# Substitutions in a nanobody against a Nocardia DUF222 protein

The target is a DUF222 domain-containing protein from *Nocardia mangyaensis*; the sequence used may be just one of its domains.

Target sequence: MLRSAPEQHAATVAGQLRLGSGFATAERPDIIERLSSLDNALAAFLSDAVELELSMKDRDRPGQATTLQCWLTGWPRLVSTSSHQALTASLVEVRDDLRRQLDDVKSRNAPQRNRQTL

The site combines strands bearing Lys57 and Val79 to Ser82, loops bearing Pro62, Gly63, Arg77, Ser83 and His84, and a helical face presenting Glu93, Asp97, Arg100 and Gln101.

The binder is a nanobody, numbered sequentially along its chain.

Starting sequence: QVQLVESGGALVQPGGSLRLSCAASGFTDRYALRRWYRQAPGKEREWVAGMNLFRGRKSYEDSVKGRFTISRDDARNTVYLQMNSLKPEDTAVYYCNVLGEEEYWGQGTQVTVSS

Predicted complex (target, then binder):
Amino acid sequence: MLRSAPEQHAATVAGQLRLGSGFATAERPDIIERLSSLDNALAAFLSDAVELELSMKDRDRPGQATTLQCWLTGWPRLVSTSSHQALTASLVEVRDDLRRQLDDVKSRNAPQRNRQTL
Amino acid sequence: QVQLVESGGALVQPGGSLRLSCAASGFTDRYALRRWYRQAPGKEREWVAGMNLFRGRKSYEDSVKGRFTISRDDARNTVYLQMNSLKPEDTAVYYCNVLGEEEYWGQGTQVTVSS
């Protein structure tokens, strides 16, 4: 399977996301929608190489923290966190920060010719 | 492994100031939250302040806003809590915390504000 466009083997938020503590199952569709722009960054990876988890500590209390984690086969776990009290803002922040980390992974994983050799 | 070492706790008079330090080792993740908590005798541990190192956003519990300031020294991987206008109700063990890939806690440093 080639990694060139979103196909059933390419990683997507909908395919990879688990909700951890702090979220109800019924929220999953809305959360997928708000994170869906990550699909562009995930398209370079196969679905069996990516796991996503979103969790939240102390929801609706002082010190609320949202964490979006990403396991990529062969890489240290990527993590993004947010202290926003508003759910929408916290999801946007962790989404954008994870996208930046995924872009960094792709830059380092580029063929060595693109990075001076290979 | 991540290790967190707090320092700077002391006995001070009301109206005084202290600066707490939290040095982290084995950890360089700029996307983690660096946080301060405190626990007074007989009470639950409560969040005091936090900082997202990547965004630089700082946040504070309402009772400390305007009196406490969180800051950082990236070269030393250290986060500070500057505490001004201290009150007896600020008396607690202060813990630093990192929330990222995992959650880590320091051992705590005692702050006592005696009236």

All structures and binding outcomes here are computed predictions, and none has been measured experimentally. Each step alters the running best, initially the starting design, and substitutions are carried forward only where stated.

## Step 1: Y31H

Histidine replaces the binder's Tyr31 in CDR1, which rests against target Asp97 and Gln101 and hydrogen-bonds through its backbone to Thr81. The variant comes out behind in the prediction. Histidine keeps these contacts and adds a hydrogen bond to Asp97, but binder Arg55 loses its salt bridge to that residue, possibly a poor exchange.

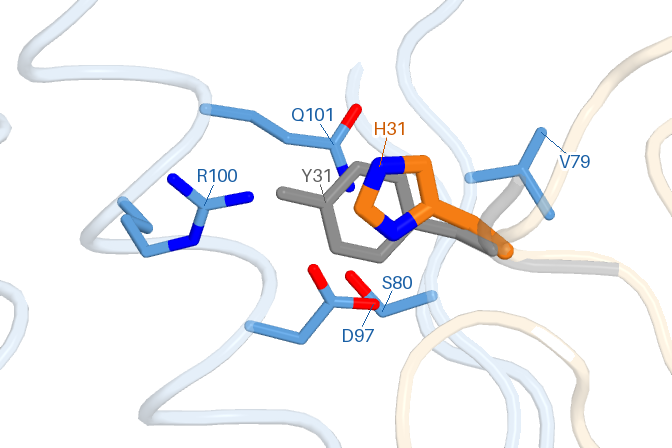
Y31H near target Asp97 and Gln101, with the old side chain gray, the new one orange and target residues blue. Here and below, any dashes link polar atoms that lie close in one sampled model; the discussion ignores those that don't recur across predictions.

## Step 2: D29S

Asp29 in CDR1, which only grazes target Val79, becomes serine. The calculation strongly disfavors the change. No reliable binding arrangement emerges, a result that so slight a contact does not explain.

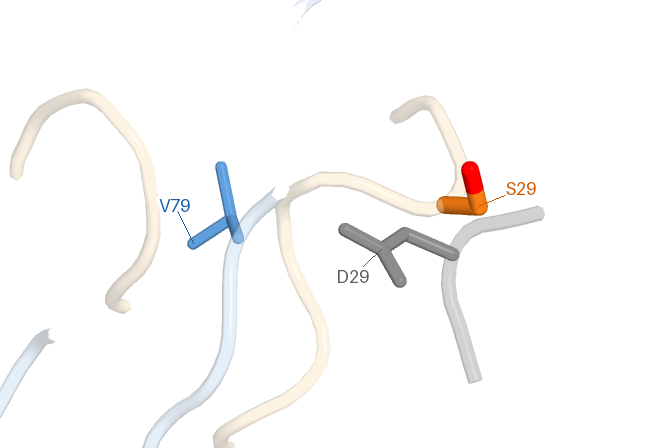
D29S beside target Val79.

## Step 3: R55I

Isoleucine replaces Arg55 in CDR2, a salt-bridge partner of target Glu93 and Asp97. This is predicted to diminish binding sharply. The binder can no longer be placed with confidence, perhaps because a hydrocarbon side chain cannot pair with these carboxylates.

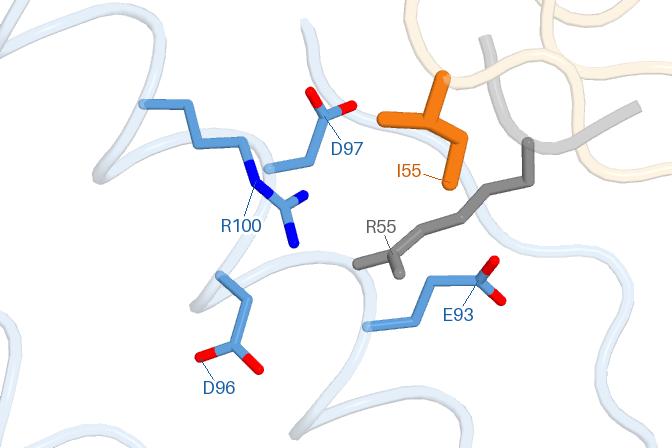
R55I near target Glu93, Asp96, Asp97 and Arg100.

## Step 4: Y31S

Binder Tyr31, whose ring lies against target Asp97 and Gln101, is shortened to serine. The variant underperforms badly in silico. Its position on the target is uncertain, suggesting that a small hydroxyl side chain cannot supply the ring's packing surface.

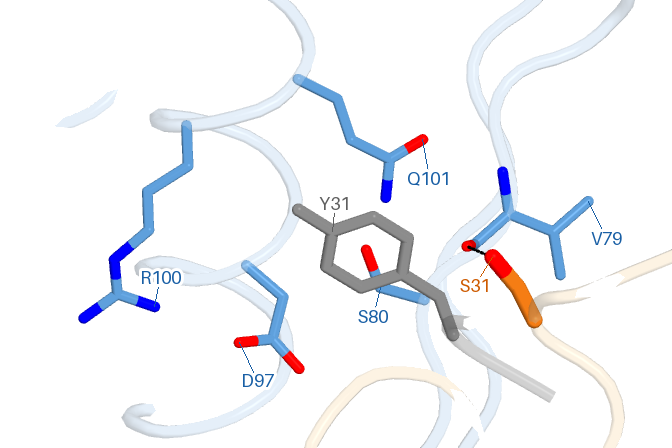
Y31S near target Ser80, Asp97 and Gln101.

## Step 5: L33N

Leu33 in CDR1, in contact with target Thr81 and Ser83, becomes asparagine. The substitution is predicted to be very harmful and leaves no well-defined complex. The two side chains are similar in size, so leucine's shape or nonpolar character probably matters.

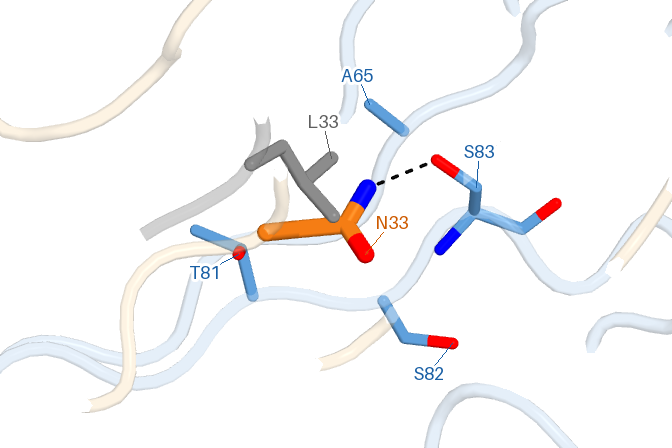
L33N beside target Thr81, Ser82 and Ser83.

## Step 6: R30K, N52S and R55L

Three binder residues change: Arg30, which brushes target Asp104, to lysine; Asn52, hydrogen-bonded to the target Thr81 backbone, to serine; and Arg55, paired with target Glu93 and Asp97, to leucine. The combination falls far behind in the prediction. No dependable pose remains. Losing the charge at 55 may contribute, as in step 3, but the effects cannot be separated.

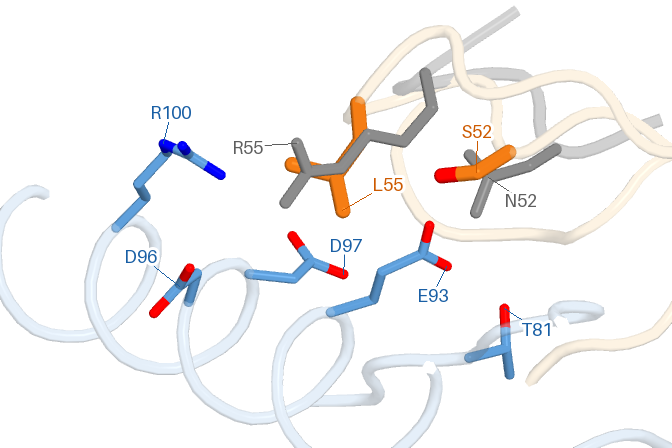
R55L and N52S near target Thr81, Glu93 and Asp97.

## Step 7: F54I

Isoleucine takes the place of Phe54 in CDR2, which leans on target Asp97 and Arg100. This is heavily disfavored by the calculation. The docking becomes uncertain, perhaps because a branched side chain fits the helix less well than a flat ring.

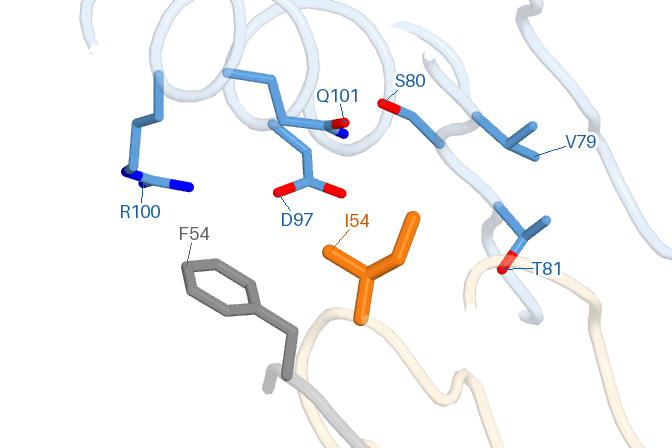
F54I near target Asp97, Arg100 and Gln101.

## Step 8: R57S

Arg57 in CDR2 becomes serine. The arginine touches and hydrogen-bonds to target His84 and forms a salt bridge with Glu93. The variant outperforms the starting design in silico and becomes the running best. Serine makes only glancing contact with Glu93, so its own contacts do not explain the gain.

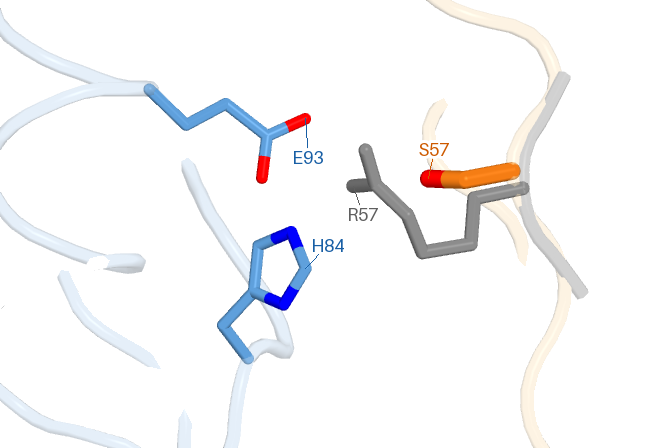
R57S near target His84 and Glu93.

## Step 9: L33V

Valine replaces binder Leu33, which now lies along target Thr81, Ser82 and Ser83, with a backbone hydrogen bond to Thr81. Predicted binding diminishes greatly. Valine loses that bond and the Ser83 contact, while binder Tyr31 loses its hold on target Thr81, Asp97 and Gln101. Despite new CDR2 contacts, the shorter side chain appears to unseat CDR1.

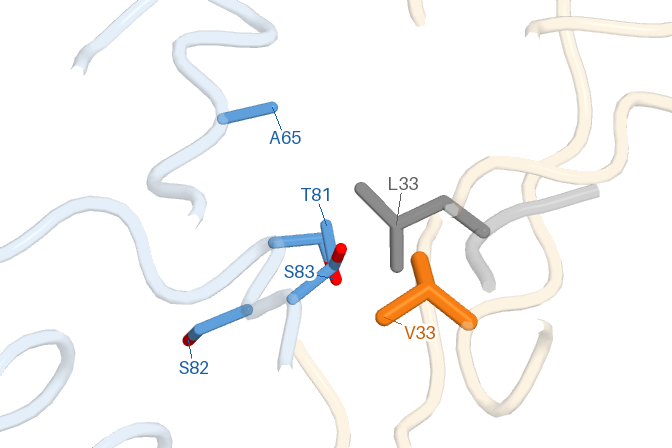
L33V beside target Thr81, Ser82 and Ser83.

## Step 10: R30Y

Arg30 in CDR1, now without a persistent target contact, becomes tyrosine. The prediction puts this variant far behind. The complex is poorly defined, and the contacts offer no explanation.

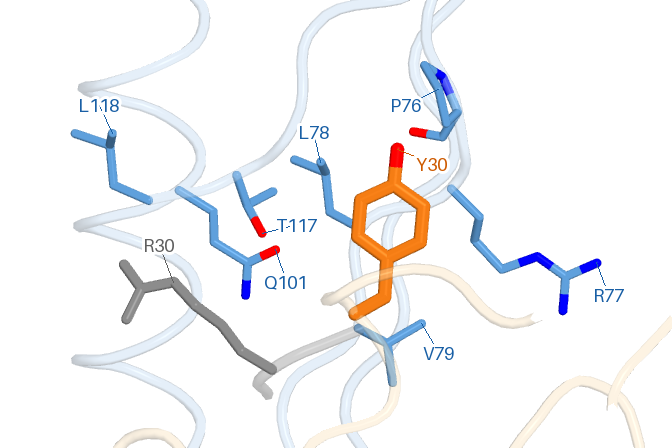
R30Y overlaid on the earlier pose, near target Arg77, Leu78 and Val79.

## Step 11: E101A

Glu101 in CDR3, lying against target Arg77 and Val79, is trimmed to alanine. The substitution is predicted to boost binding and joins R57S in the running best. Alanine still touches Arg77, which suggests that this contact needs no negative charge.

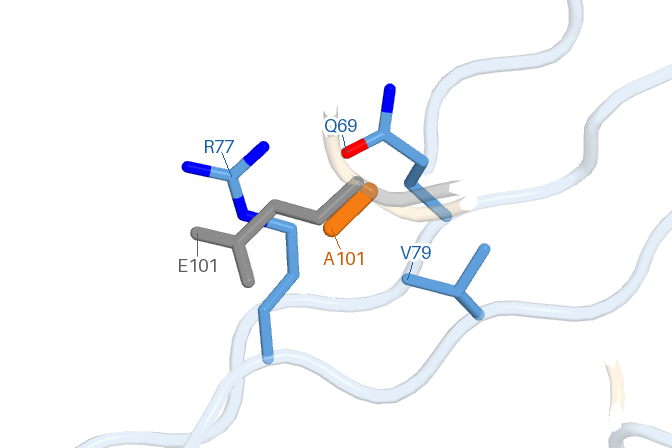
E101A near target Gln69, Arg77 and Val79.

## Step 12: G100L

Leucine replaces Gly100 in CDR3, which skims target Thr67, Val79 and Thr81. The calculation disfavors it. Leucine settles against Val79 and binder Glu102 pairs with target Arg77, but binder Leu33 loses its backbone hydrogen bond to Thr81. The added bulk may shift the binder on the strand.

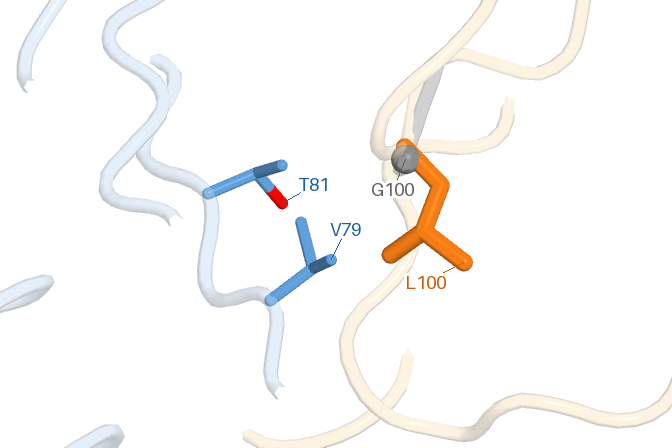
G100L beside target Val79 and Thr81.

## Step 13: Y31F, L99F and A101E

Phenylalanine replaces both binder Tyr31, which contacts target Thr81, Asp97 and Gln101, and CDR3 Leu99, which touches target Lys57. Binder Ala101, beside target Arg77, reverts to glutamate. Together they underperform severely in silico. With no trustworthy pose, the loss cannot be apportioned among the missing hydroxyl, the extra bulk and the restored charge.

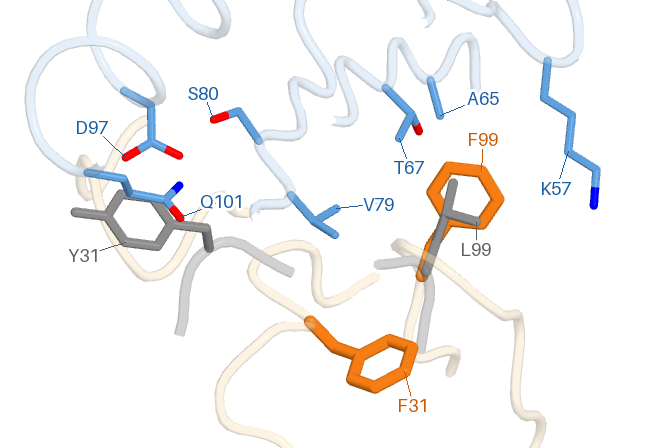
L99F and Y31F near target Lys57, Asp97 and Gln101.

## Step 14: R34M, N52K and S57R

In CDR1, Arg34 becomes methionine; in CDR2, Asn52 becomes lysine and Ser57 returns to arginine. Of the old residues, only Asn52 has a steady target contact, a hydrogen bond to the Thr81 backbone. The variant comes out far ahead in the prediction, and all three substitutions enter the running best.

Lys52 keeps that bond, adds another to target Ser80 and forms salt bridges with target Glu93 and Asp97, its long cationic side chain linking strand and helix. Arg57 hydrogen-bonds to target Ser83 and touches His84, while Met34 makes no lasting contact. Elsewhere, binder Glu102 pairs with target Arg77 and binder Leu99 reaches Thr81, although some CDR1 backbone bonding is lost. Lys52 is a plausible contributor, but this step does not isolate it.

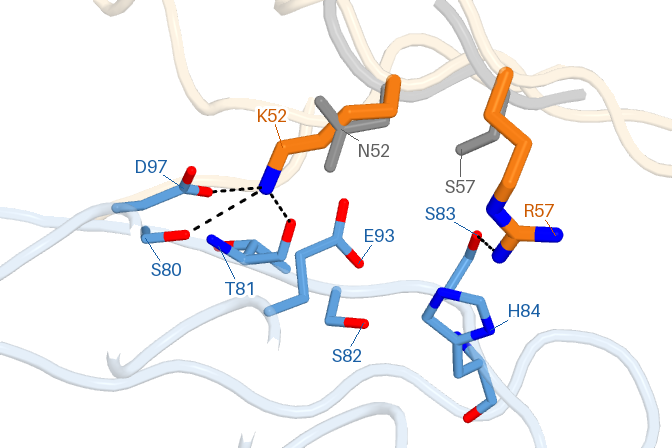
N52K and S57R near target Ser80, Thr81, Ser83, His84, Glu93 and Asp97.

## Step 15: L33T, K52M and A101E

Binder Leu33, along target Thr81 to Ser83, becomes threonine; binder Lys52, linking strand and helix, becomes methionine; and binder Ala101, against target Arg77 and Val79, becomes glutamate. The set is predicted to be highly harmful. No convincing complex forms. Methionine cannot make lysine's salt bridges, though either accompanying substitution could also contribute.

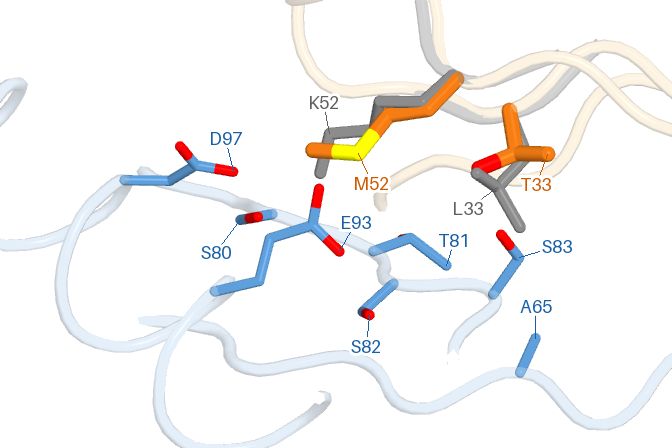
K52M and L33T overlaid on the earlier pose, near target Thr81, Glu93 and Asp97.

## Step 16: Y31P

Proline replaces binder Tyr31, which contacts target Ser80, Asp97 and Gln101 and shares a backbone-to-backbone hydrogen bond with Thr81. The variant is strongly disfavored by the calculation, and its placement is unresolved. Proline lacks both an aromatic ring and a backbone NH, so packing and hydrogen bonding may both suffer.

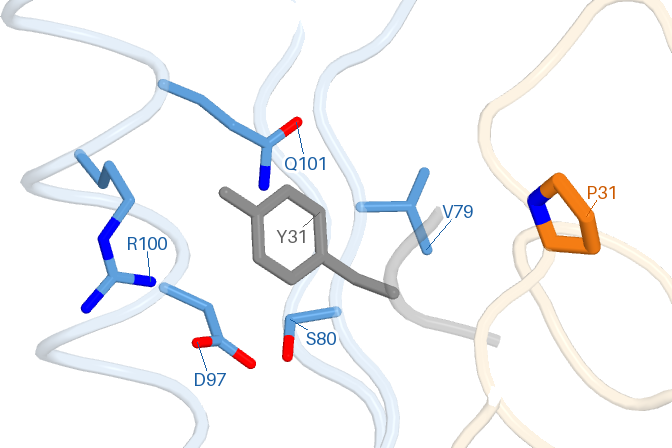
Y31P overlaid on the earlier pose, near target Ser80, Asp97 and Gln101.

## Step 17: K52S

Binder Lys52, which engages target Ser80, Thr81, Glu93 and Asp97, becomes serine. This is predicted to diminish binding greatly. Serine holds no steady contact, and binder Leu99 parts from Thr81. Changed alone, lysine shows its importance to this design, probably through both reach and charge.

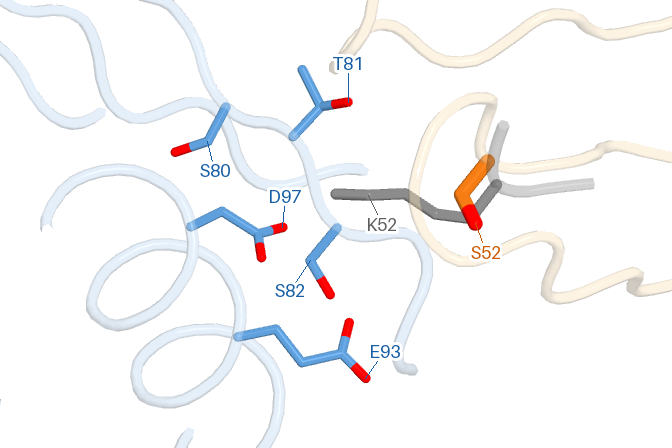
K52S near target Ser80, Thr81, Glu93 and Asp97.

## Step 18: A101E

Glutamate replaces binder Ala101, which sits against target Arg77 and Val79. The variant underperforms in silico. Glutamate keeps both contacts and forms a salt bridge with Arg77, but binder Glu102 loses its own. The neighboring acids may compete for one partner.

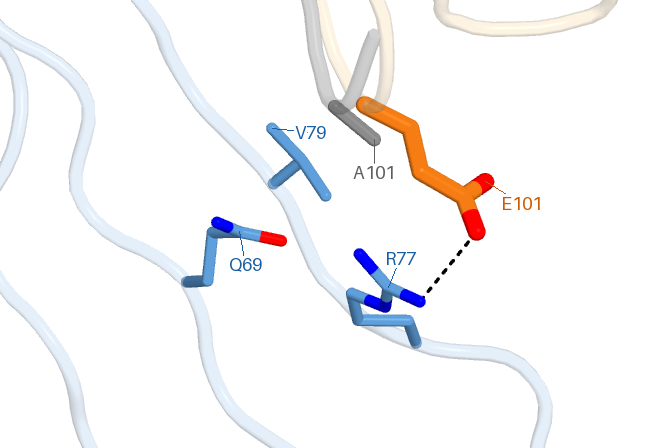
A101E near target Gln69, Arg77 and Val79.

## Step 19: Y31S, F54L and S59T

Binder Tyr31, against target Ser80, Asp97 and Gln101, becomes serine. In CDR2, Phe54, against target Arg100, becomes leucine, and Ser59, just brushing target Ser83, becomes threonine. The design comes out far behind in the prediction. Ser31 hydrogen-bonds to target Val79 and Thr81, but neither it nor Leu54 holds the helix, and Thr59 remains marginal. Loss of the rings is a likely cause, consistent with steps 4 and 7.

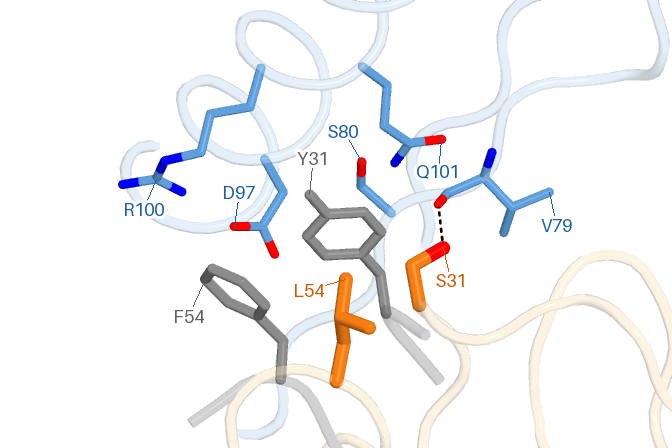
Y31S and F54L near target Val79, Asp97, Arg100 and Gln101.

## The final design: R34M, N52K and E101A

The overall best is the design from step 14, which far outperforms the start in silico and has a confidently predicted interface. Binder position 57 is back to its original arginine.

Final sequence: QVQLVESGGALVQPGGSLRLSCAASGFTDRYALMRWYRQAPGKEREWVAGMKLFRGRKSYEDSVKGRFTISRDDARNTVYLQMNSLKPEDTAVYYCNVLGAEEYWGQGTQVTVSS

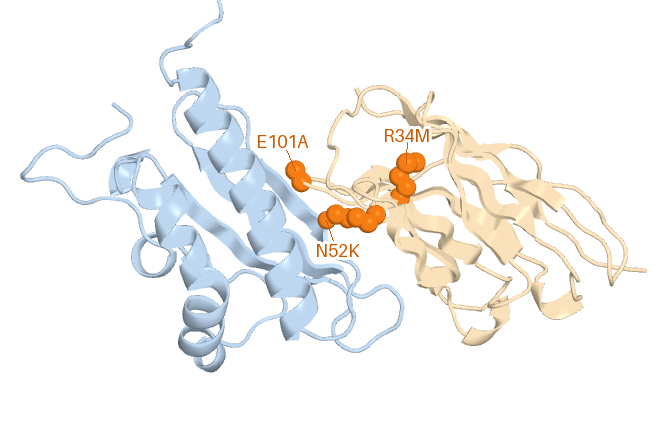
The final complex, with the target pale blue, the binder pale orange and side chains that differ from the start as orange spheres.

## What this target wants from a binder

The predictions favor a binder that grips the target's Ser80 to Ser83 segment and the adjacent helix together. Binder position 52 does best with a long, positive lysine that reaches both the strand and target Glu93 and Asp97. Tyrosine at 31 and phenylalanine at 54 lay rings against the helix, and leucine at 33 covers the strand.

Around this center, CDR3 favors small residues, Gly100 and Ala101, while its Glu102 and Glu103 pair with target Arg77 and Lys57. Binder Leu99 touches target Lys57 and Thr81, and binder Arg35 and Trp47, both untested, meet the target loop at Gly63.

The calculations disfavor removing either ring, shortening Leu33 or making it polar, shrinking Lys52 to serine, and adding bulk at binder position 100 or an acid at 101. Binder Asp29, Arg30 and Arg55 also call for caution: they make no clearly favorable contact in the final model, yet the single substitution tried at each is predicted to be very harmful in an earlier design.